# A nanobody on the helices and loops of a ThiS family protein

The surface this nanobody covers combines nonpolar side chains with several acidic ones, spread over helices and neighboring loops. It belongs to a ThiS family protein from an unclassified Candidatus Bathyarchaeota archaeon, and the sequence may be one domain of that protein.

Target: MTAYVKVLLHAAFREIAGEREILEEVGSGSTLKDILGRLGKRYGKDFNEIIDSETGEISSEVLVMVNGKSVRRTDIELRDKDTLMITVPVGGG

Starting nanobody: QVQLVESGGGLVQAGGSLRLSCAASGSISSIQLMGWYRQAPGKQRELVAAILLKSIRVYADSVKGRFTLSRDNAKNTVYLQMNSLKPEDTAVYYCNVYTGRKYWGQGTQVTVSS

Folding the sequences together gives this model.
Amino acid sequence: MTAYVKVLLHAAFREIAGEREILEEVGSGSTLKDILGRLGKRYGKDFNEIIDSETGEISSEVLVMVNGKSVRRTDIELRDKDTLMITVPVGGG
Amino acid sequence: QVQLVESGGGLVQAGGSLRLSCAASGSISSIQLMGWYRQAPGKQRELVAAILLKSIRVYADSVKGRFTLSRDNAKNTVYLQMNSLKPEDTAVYYCNVYTGRKYWGQGTQVTVSS
Repeated sequence: MTAYVKVLLHAAFREIAGEREILEEVGSGSTLKDILGRLGKRYGKDFNEIIDSETGEISSEVLVMVNGKSVRRTDIELRDKDTLMITVPVGGG
Repeated sequence: QVQLVESGGGLVQAGGSLRLSCAASGSISSIQLMGWYRQAPGKQRELVAAILLKSIRVYADSVKGRFTLSRDNAKNTVYLQMNSLKPEDTAVYYCNVYTGRKYWGQGTQVTVSS
């Protein structure tokens, strides 16, 4: 049985990717960081700056949600049927 | 509405460099993305590089390490420094701004001769 995460891309991320929704296969121990790296390979684009290089966390300029809950850590495990949303905050600060 | 003014294209030999610029004006307060796409004859328009919001840069893998995108926020201008140019970089380069709507420049030709 193959496990999948639904990835929702909104706003500027949807524009860059050219897709709104994709399914990404996950295995035991797959993390948010792993899925973000796979998105780069999928689209032939380097998305590394979504992760802040000094902290290792999601950049404060980006909103990432797992199952409707905002996350900043990239080492969280993603499991079958999780929903991952990537977007930008509207209105800033 | 957003107006875009592009400059900097031209003809250059392989291994050379060019710098593109794109200045945005008008209704610019909601800009989520500024960057560059390119289109070679017979090919689909593809992303080259973009800045999301203030600082997050995304590059096509084919240009990573050779092209550098930067932004002057005070002028709402992005610059694409293109180094180590190859014949396959030949294309029309289009400035792109996204605010919820897409805006495109008229395009500037970059030609890299071998």

All structures and binding effects here are computed, not measured. Numbering is sequential along each chain, with no antibody scheme. Changes are always to the binder, and each design is compared with the template, the best design up to that point.

## The CDR2 edge

The first design carries L53F in CDR2, where leucine rests against target E61 and V88. It is predicted to engage the target less tightly than the template. Phenylalanine keeps those partners and reaches target F13, but binder R57 loses contacts with target E49, and binder D61 with target K45. The rigid ring may nudge the binder out of position.

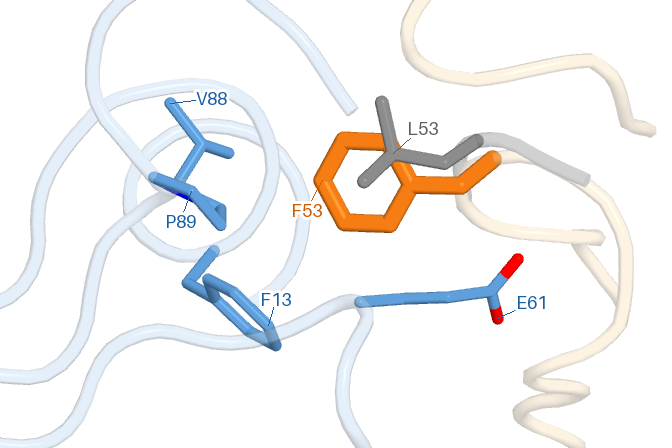
L53F beside target F13, E61, V88 and P89, with the old side chain gray, the new one orange and the target blue. In every panel, a dashed line is a polar contact in that particular model; the text goes by what most predictions agree on, which may be fewer bonds.

R57Q+V58R replaces an arginine that forms a salt bridge and a backbone hydrogen bond with target E49, and a valine seated against target I16, K45 and F47. The variant loses heavily on predicted affinity and cannot be placed reliably. Arginine seems ill suited to that largely nonpolar seat, though either change could be responsible.

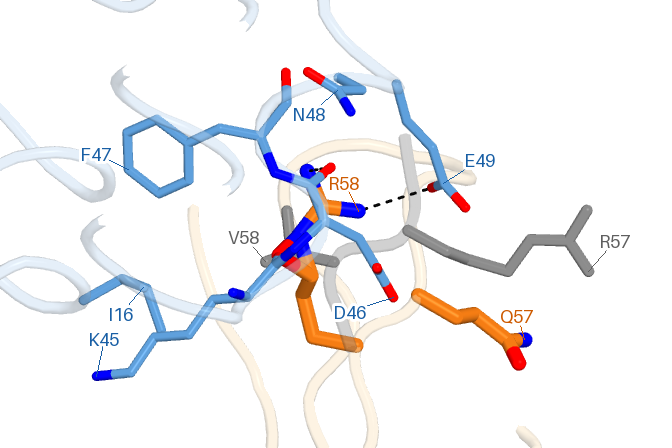
R57Q+V58R near target I16, K45, D46, F47 and E49.

In M34W+Y59T, the CDR1 methionine has no lasting target contact, while the CDR2 tyrosine bonds backbone to backbone with target D46. The pair makes a better predicted binder and becomes the template. T59 keeps the bond, and W34 still has no steady partner. Binder I56 gains target I50, while binder L33 loses target A12 and binder L52 loses target I16. These shifts do not explain the gain, and neither change can be credited alone.

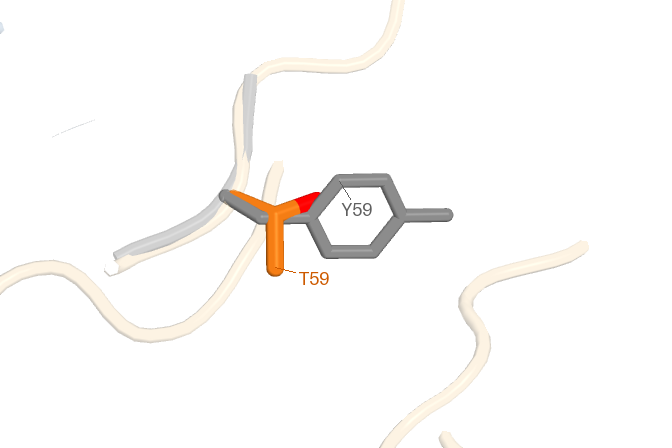
Y59T, with no target residue close enough to be drawn.

## Around the target's A12 helix and E61 loop

Y98E replaces the CDR3 tyrosine lying across target A11, A12 and E15. Binding is expected to decrease sharply, and no dependable pose emerges. Glutamate probably fails both by removing a broad ring and by putting negative charge near target E15.

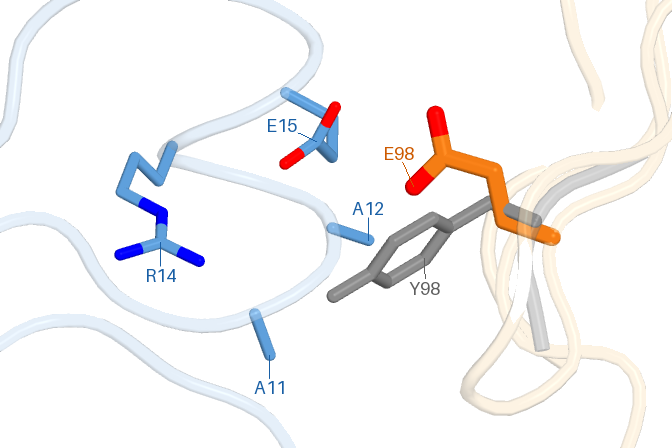
Y98E laid onto the earlier design's pose, near target A11, A12, R14 and E15.

S55G+T59I alters a serine that hydrogen-bonds to target E61 through both side chain and backbone, and the threonine whose backbone meets target D46. With these changes, the complex is predicted to be far less stable, and its arrangement is uncertain. Glycine lacks the hydroxyl and may loosen the loop, but the isoleucine could also contribute.

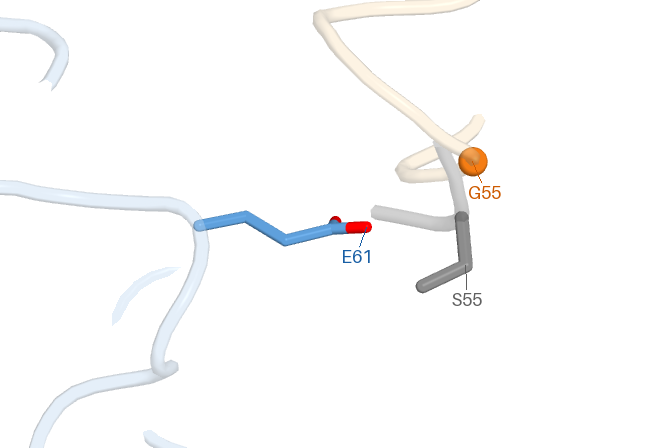
S55G next to target E61.

L52I changes a CDR2 leucine that touches only target F13 in the template. Predicted affinity rises, and the change is carried forward. Isoleucine reaches target A12, F13 and I16, and binder L33 regains target A12, although binder I56 loses target I50 and binder Y98 loses target A12. Branching closer to the backbone appears to suit this nonpolar helix face.

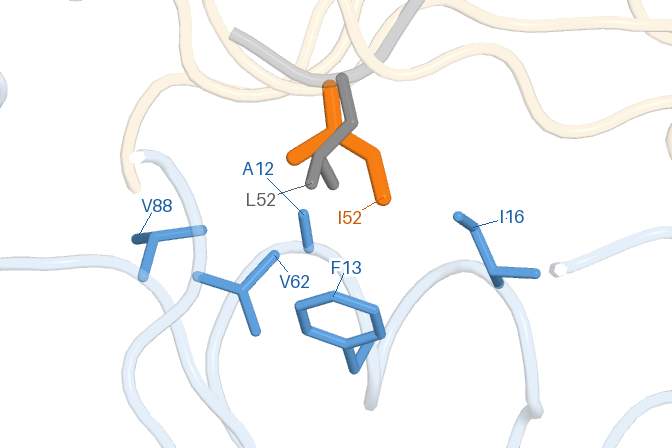
L52I among target A12, F13, I16, V62 and V88.

Y98I replaces the tyrosine, which now covers target A11 and E15. This design is predicted to engage the target much less tightly than the template. Isoleucine retains only E15. Since an uncharged replacement also fares badly, the ring's reach and flat shape probably matter.

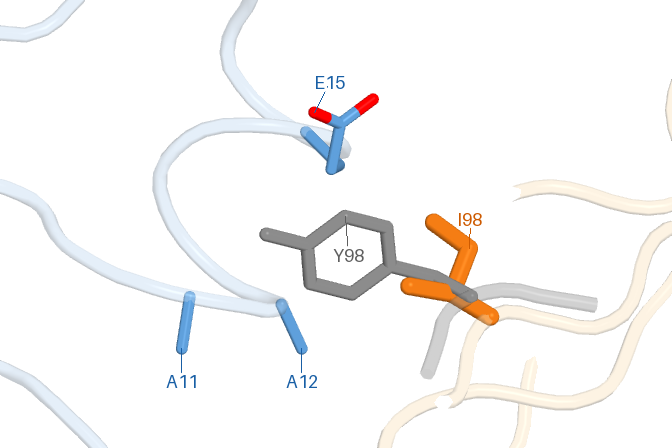
Y98I facing target A11, A12 and E15.

I56V+T59E shortens the isoleucine lying against target E49 and E61 and replaces the threonine bonded to the target D46 backbone. The variant loses badly on predicted affinity. V56 touches target I50 instead, and the backbone of binder R57 switches from target E49 to N48. E59 keeps its backbone bond but brings a like charge close to target D46. Repulsion and altered packing are both plausible causes.

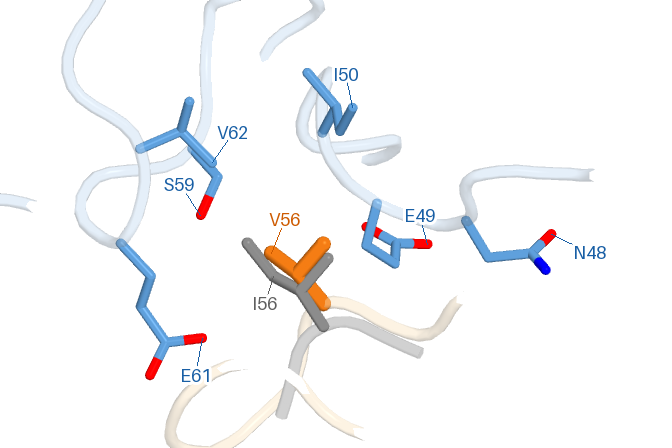
I56V near target N48, E49, I50, E61 and V62.

Q32M changes the CDR1 glutamine touching target V88. It makes a much poorer predicted binder, with no trustworthy placement. Glutamine's polar tip may matter, although its hydrogen bond to the target A12 backbone, seen in the starting design, is absent from this template.

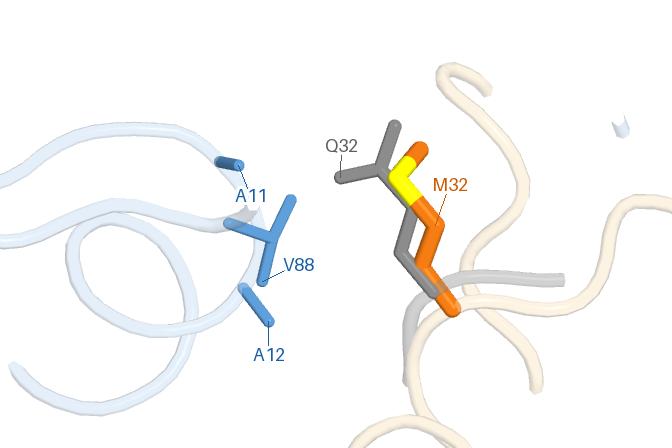
Q32M near target A11, A12 and V88.

L53M replaces the leucine against target E61 and V88. Binding is expected to increase, and this design becomes the template. Methionine has the same partners, so contacts alone do not explain the gain. A flexible, unbranched chain may settle here more easily than leucine or phenylalanine.

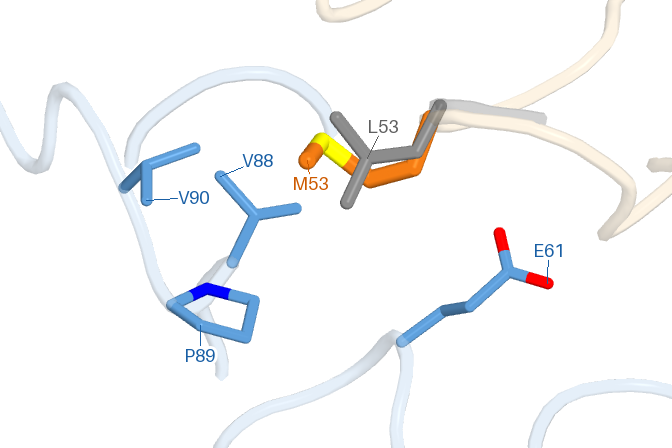
L53M beside target E61, V88, P89 and V90.

## The patch around target I16

L33I+S55T alters the CDR1 leucine on target A12 and I16, and the serine bonded to target E61. The resulting complex is predicted to be less stable. I33 adds target E15, and T55 keeps its hydrogen bonds while pressing against target E61. However, binder Q32, I52 and Y98 lose target V88, A12 and A11, respectively. One or both branched side chains may disturb the surrounding fit.

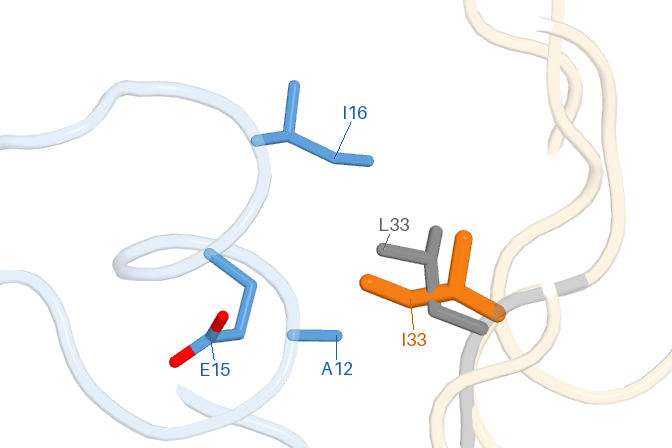
L33I against target A12, E15 and I16.

V58P replaces the valine seated on target I16, K45 and F47. Predicted affinity falls steeply. Proline keeps only I16. Binder K54 leans onto target E61, but binder I56 loses that residue and binder D61 loses target K45. Proline likely fills the site poorly and may distort the backbone.

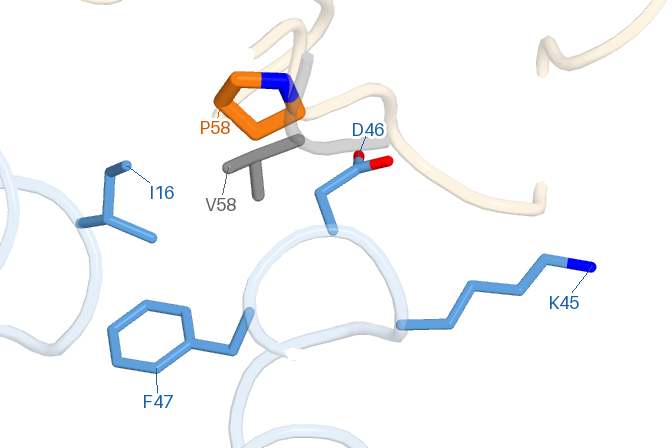
V58P near target I16, K45, D46 and F47.

V58T swaps a methyl of the same valine for a hydroxyl. The binder is predicted to engage the target far less tightly than the template. Threonine only grazes target I16, K45 and D46, while binder L33 loses target A12 and binder D61 loses target K45. Because the shape hardly changes, the site appears to need valine's nonpolar character as well as its size.

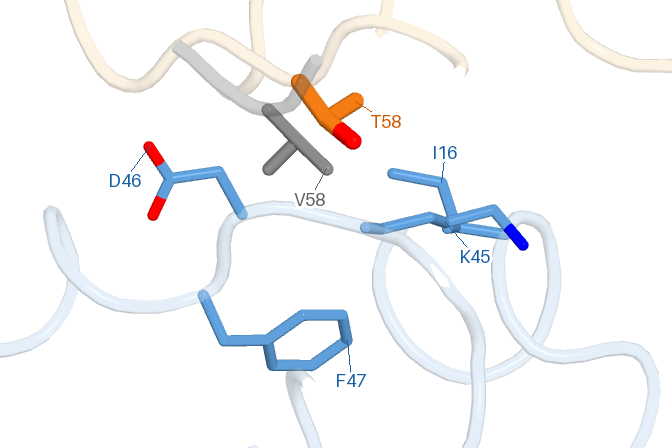
V58T near target I16, K45, D46 and F47.

I52K replaces the isoleucine covering target A12, F13 and I16. The variant loses by a wide margin on predicted affinity, and its pose is unresolved. Burying a charge against this hydrophobic patch is probably costly.

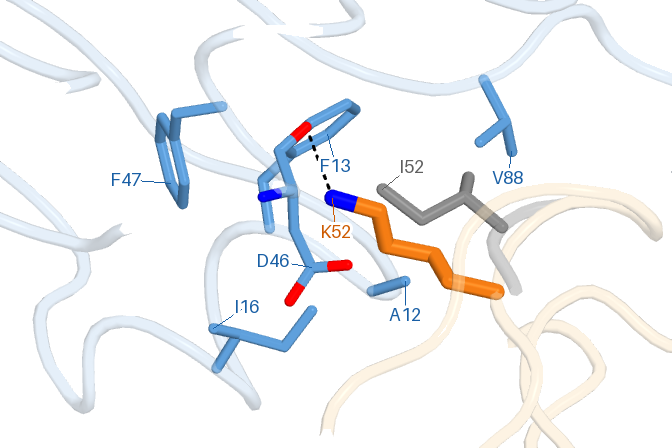
I52K with target A12, F13, I16, D46, F47 and V88.

## The side facing target V88

Q32M returns, now on the template containing M53, where glutamine still touches target V88. It again makes a much poorer predicted binder. Methionine only brushes target A11, A12 and V88, and binder D61 loses target K45. Extra hydrophobicity apparently cannot replace glutamine's fit.

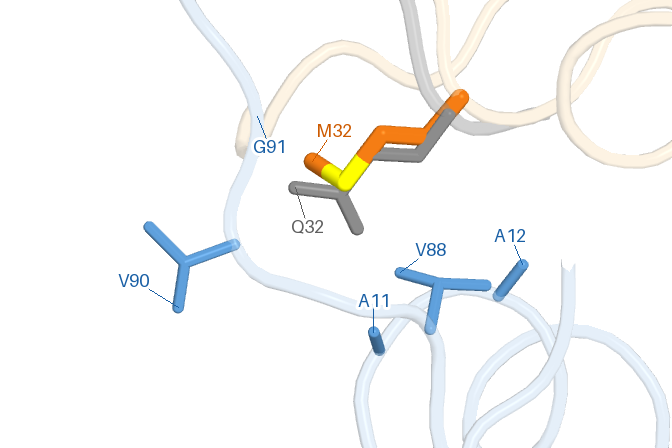
Q32M near target A11, A12, V88, V90 and G91.

Q32M+M53G changes both residues touching target V88, of which M53 also meets target E61. Binding is expected to decrease greatly. M32 moves to target V90 and G53 scarcely reaches target E61, so neither holds V88. Q32M is already damaging alone, which leaves glycine's share unclear.

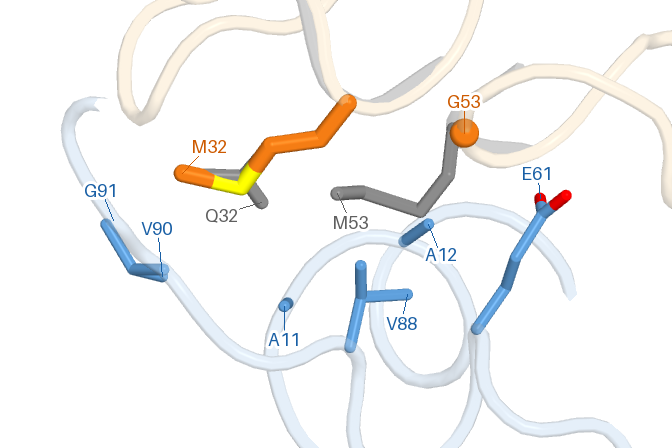
Q32M+M53G near target A12, E61, V88 and V90.

M53L+S55A restores leucine in place of the methionine on target E61 and V88, and trims the serine bonded to target E61. The complex is predicted to be far less stable. Leucine keeps both partners, while alanine retains only the backbone hydrogen bond. The missing hydroxyl probably adds to the cost of giving up methionine.

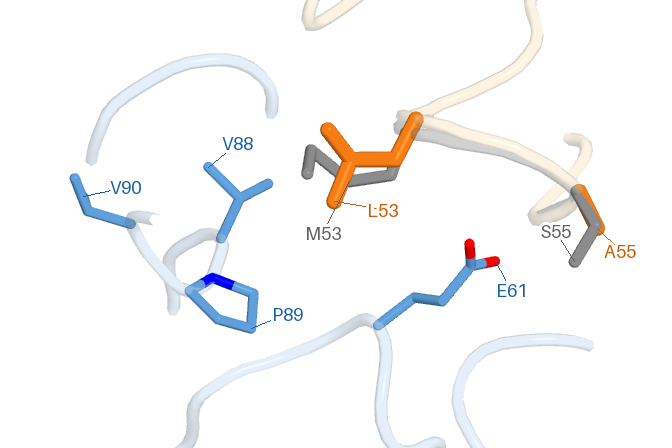
M53L+S55A beside target E61, V88, P89 and V90.

## The interface as a whole

The best design carries M34W+L52I+L53M+Y59T. It is predicted to bind far better than the starting nanobody, and its interface is modelled with confidence.

Final sequence: QVQLVESGGGLVQAGGSLRLSCAASGSISSIQLWGWYRQAPGKQRELVAAIIMKSIRVTADSVKGRFTLSRDNAKNTVYLQMNSLKPEDTAVYYCNVYTGRKYWGQGTQVTVSS

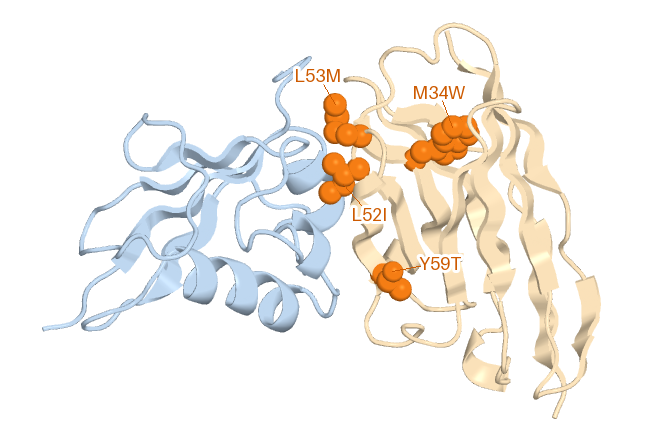
The final complex, with the target pale blue, the binder pale orange and the side chains that differ from the start as orange spheres.

The predictions favor close nonpolar packing on target A12, F13, I16 and F47, supplied by binder L33, I52 and V58. Near target V88, they favor a flexible methionine at binder position 53 and glutamine at 32. Tyrosine is the preferred residue at binder position 98, across target A11 and E15. W34 and T59 are supported only as a pair.

Around this core, the favored design keeps binder S55 and the K54 backbone bonded to target E61, with I56 alongside. The backbones of binder R57, T59 and D61 bond to target E49, D46 and G44, respectively, while binder K64 and K102 form salt bridges with target D46 and E15.

The predictions argue against charge at binder position 52, polarity or proline at 58, phenylalanine at 53 and methionine at 32. Less certainly, they also discourage removing the hydroxyl of binder S55 or placing acidic side chains beside target E15 and D46.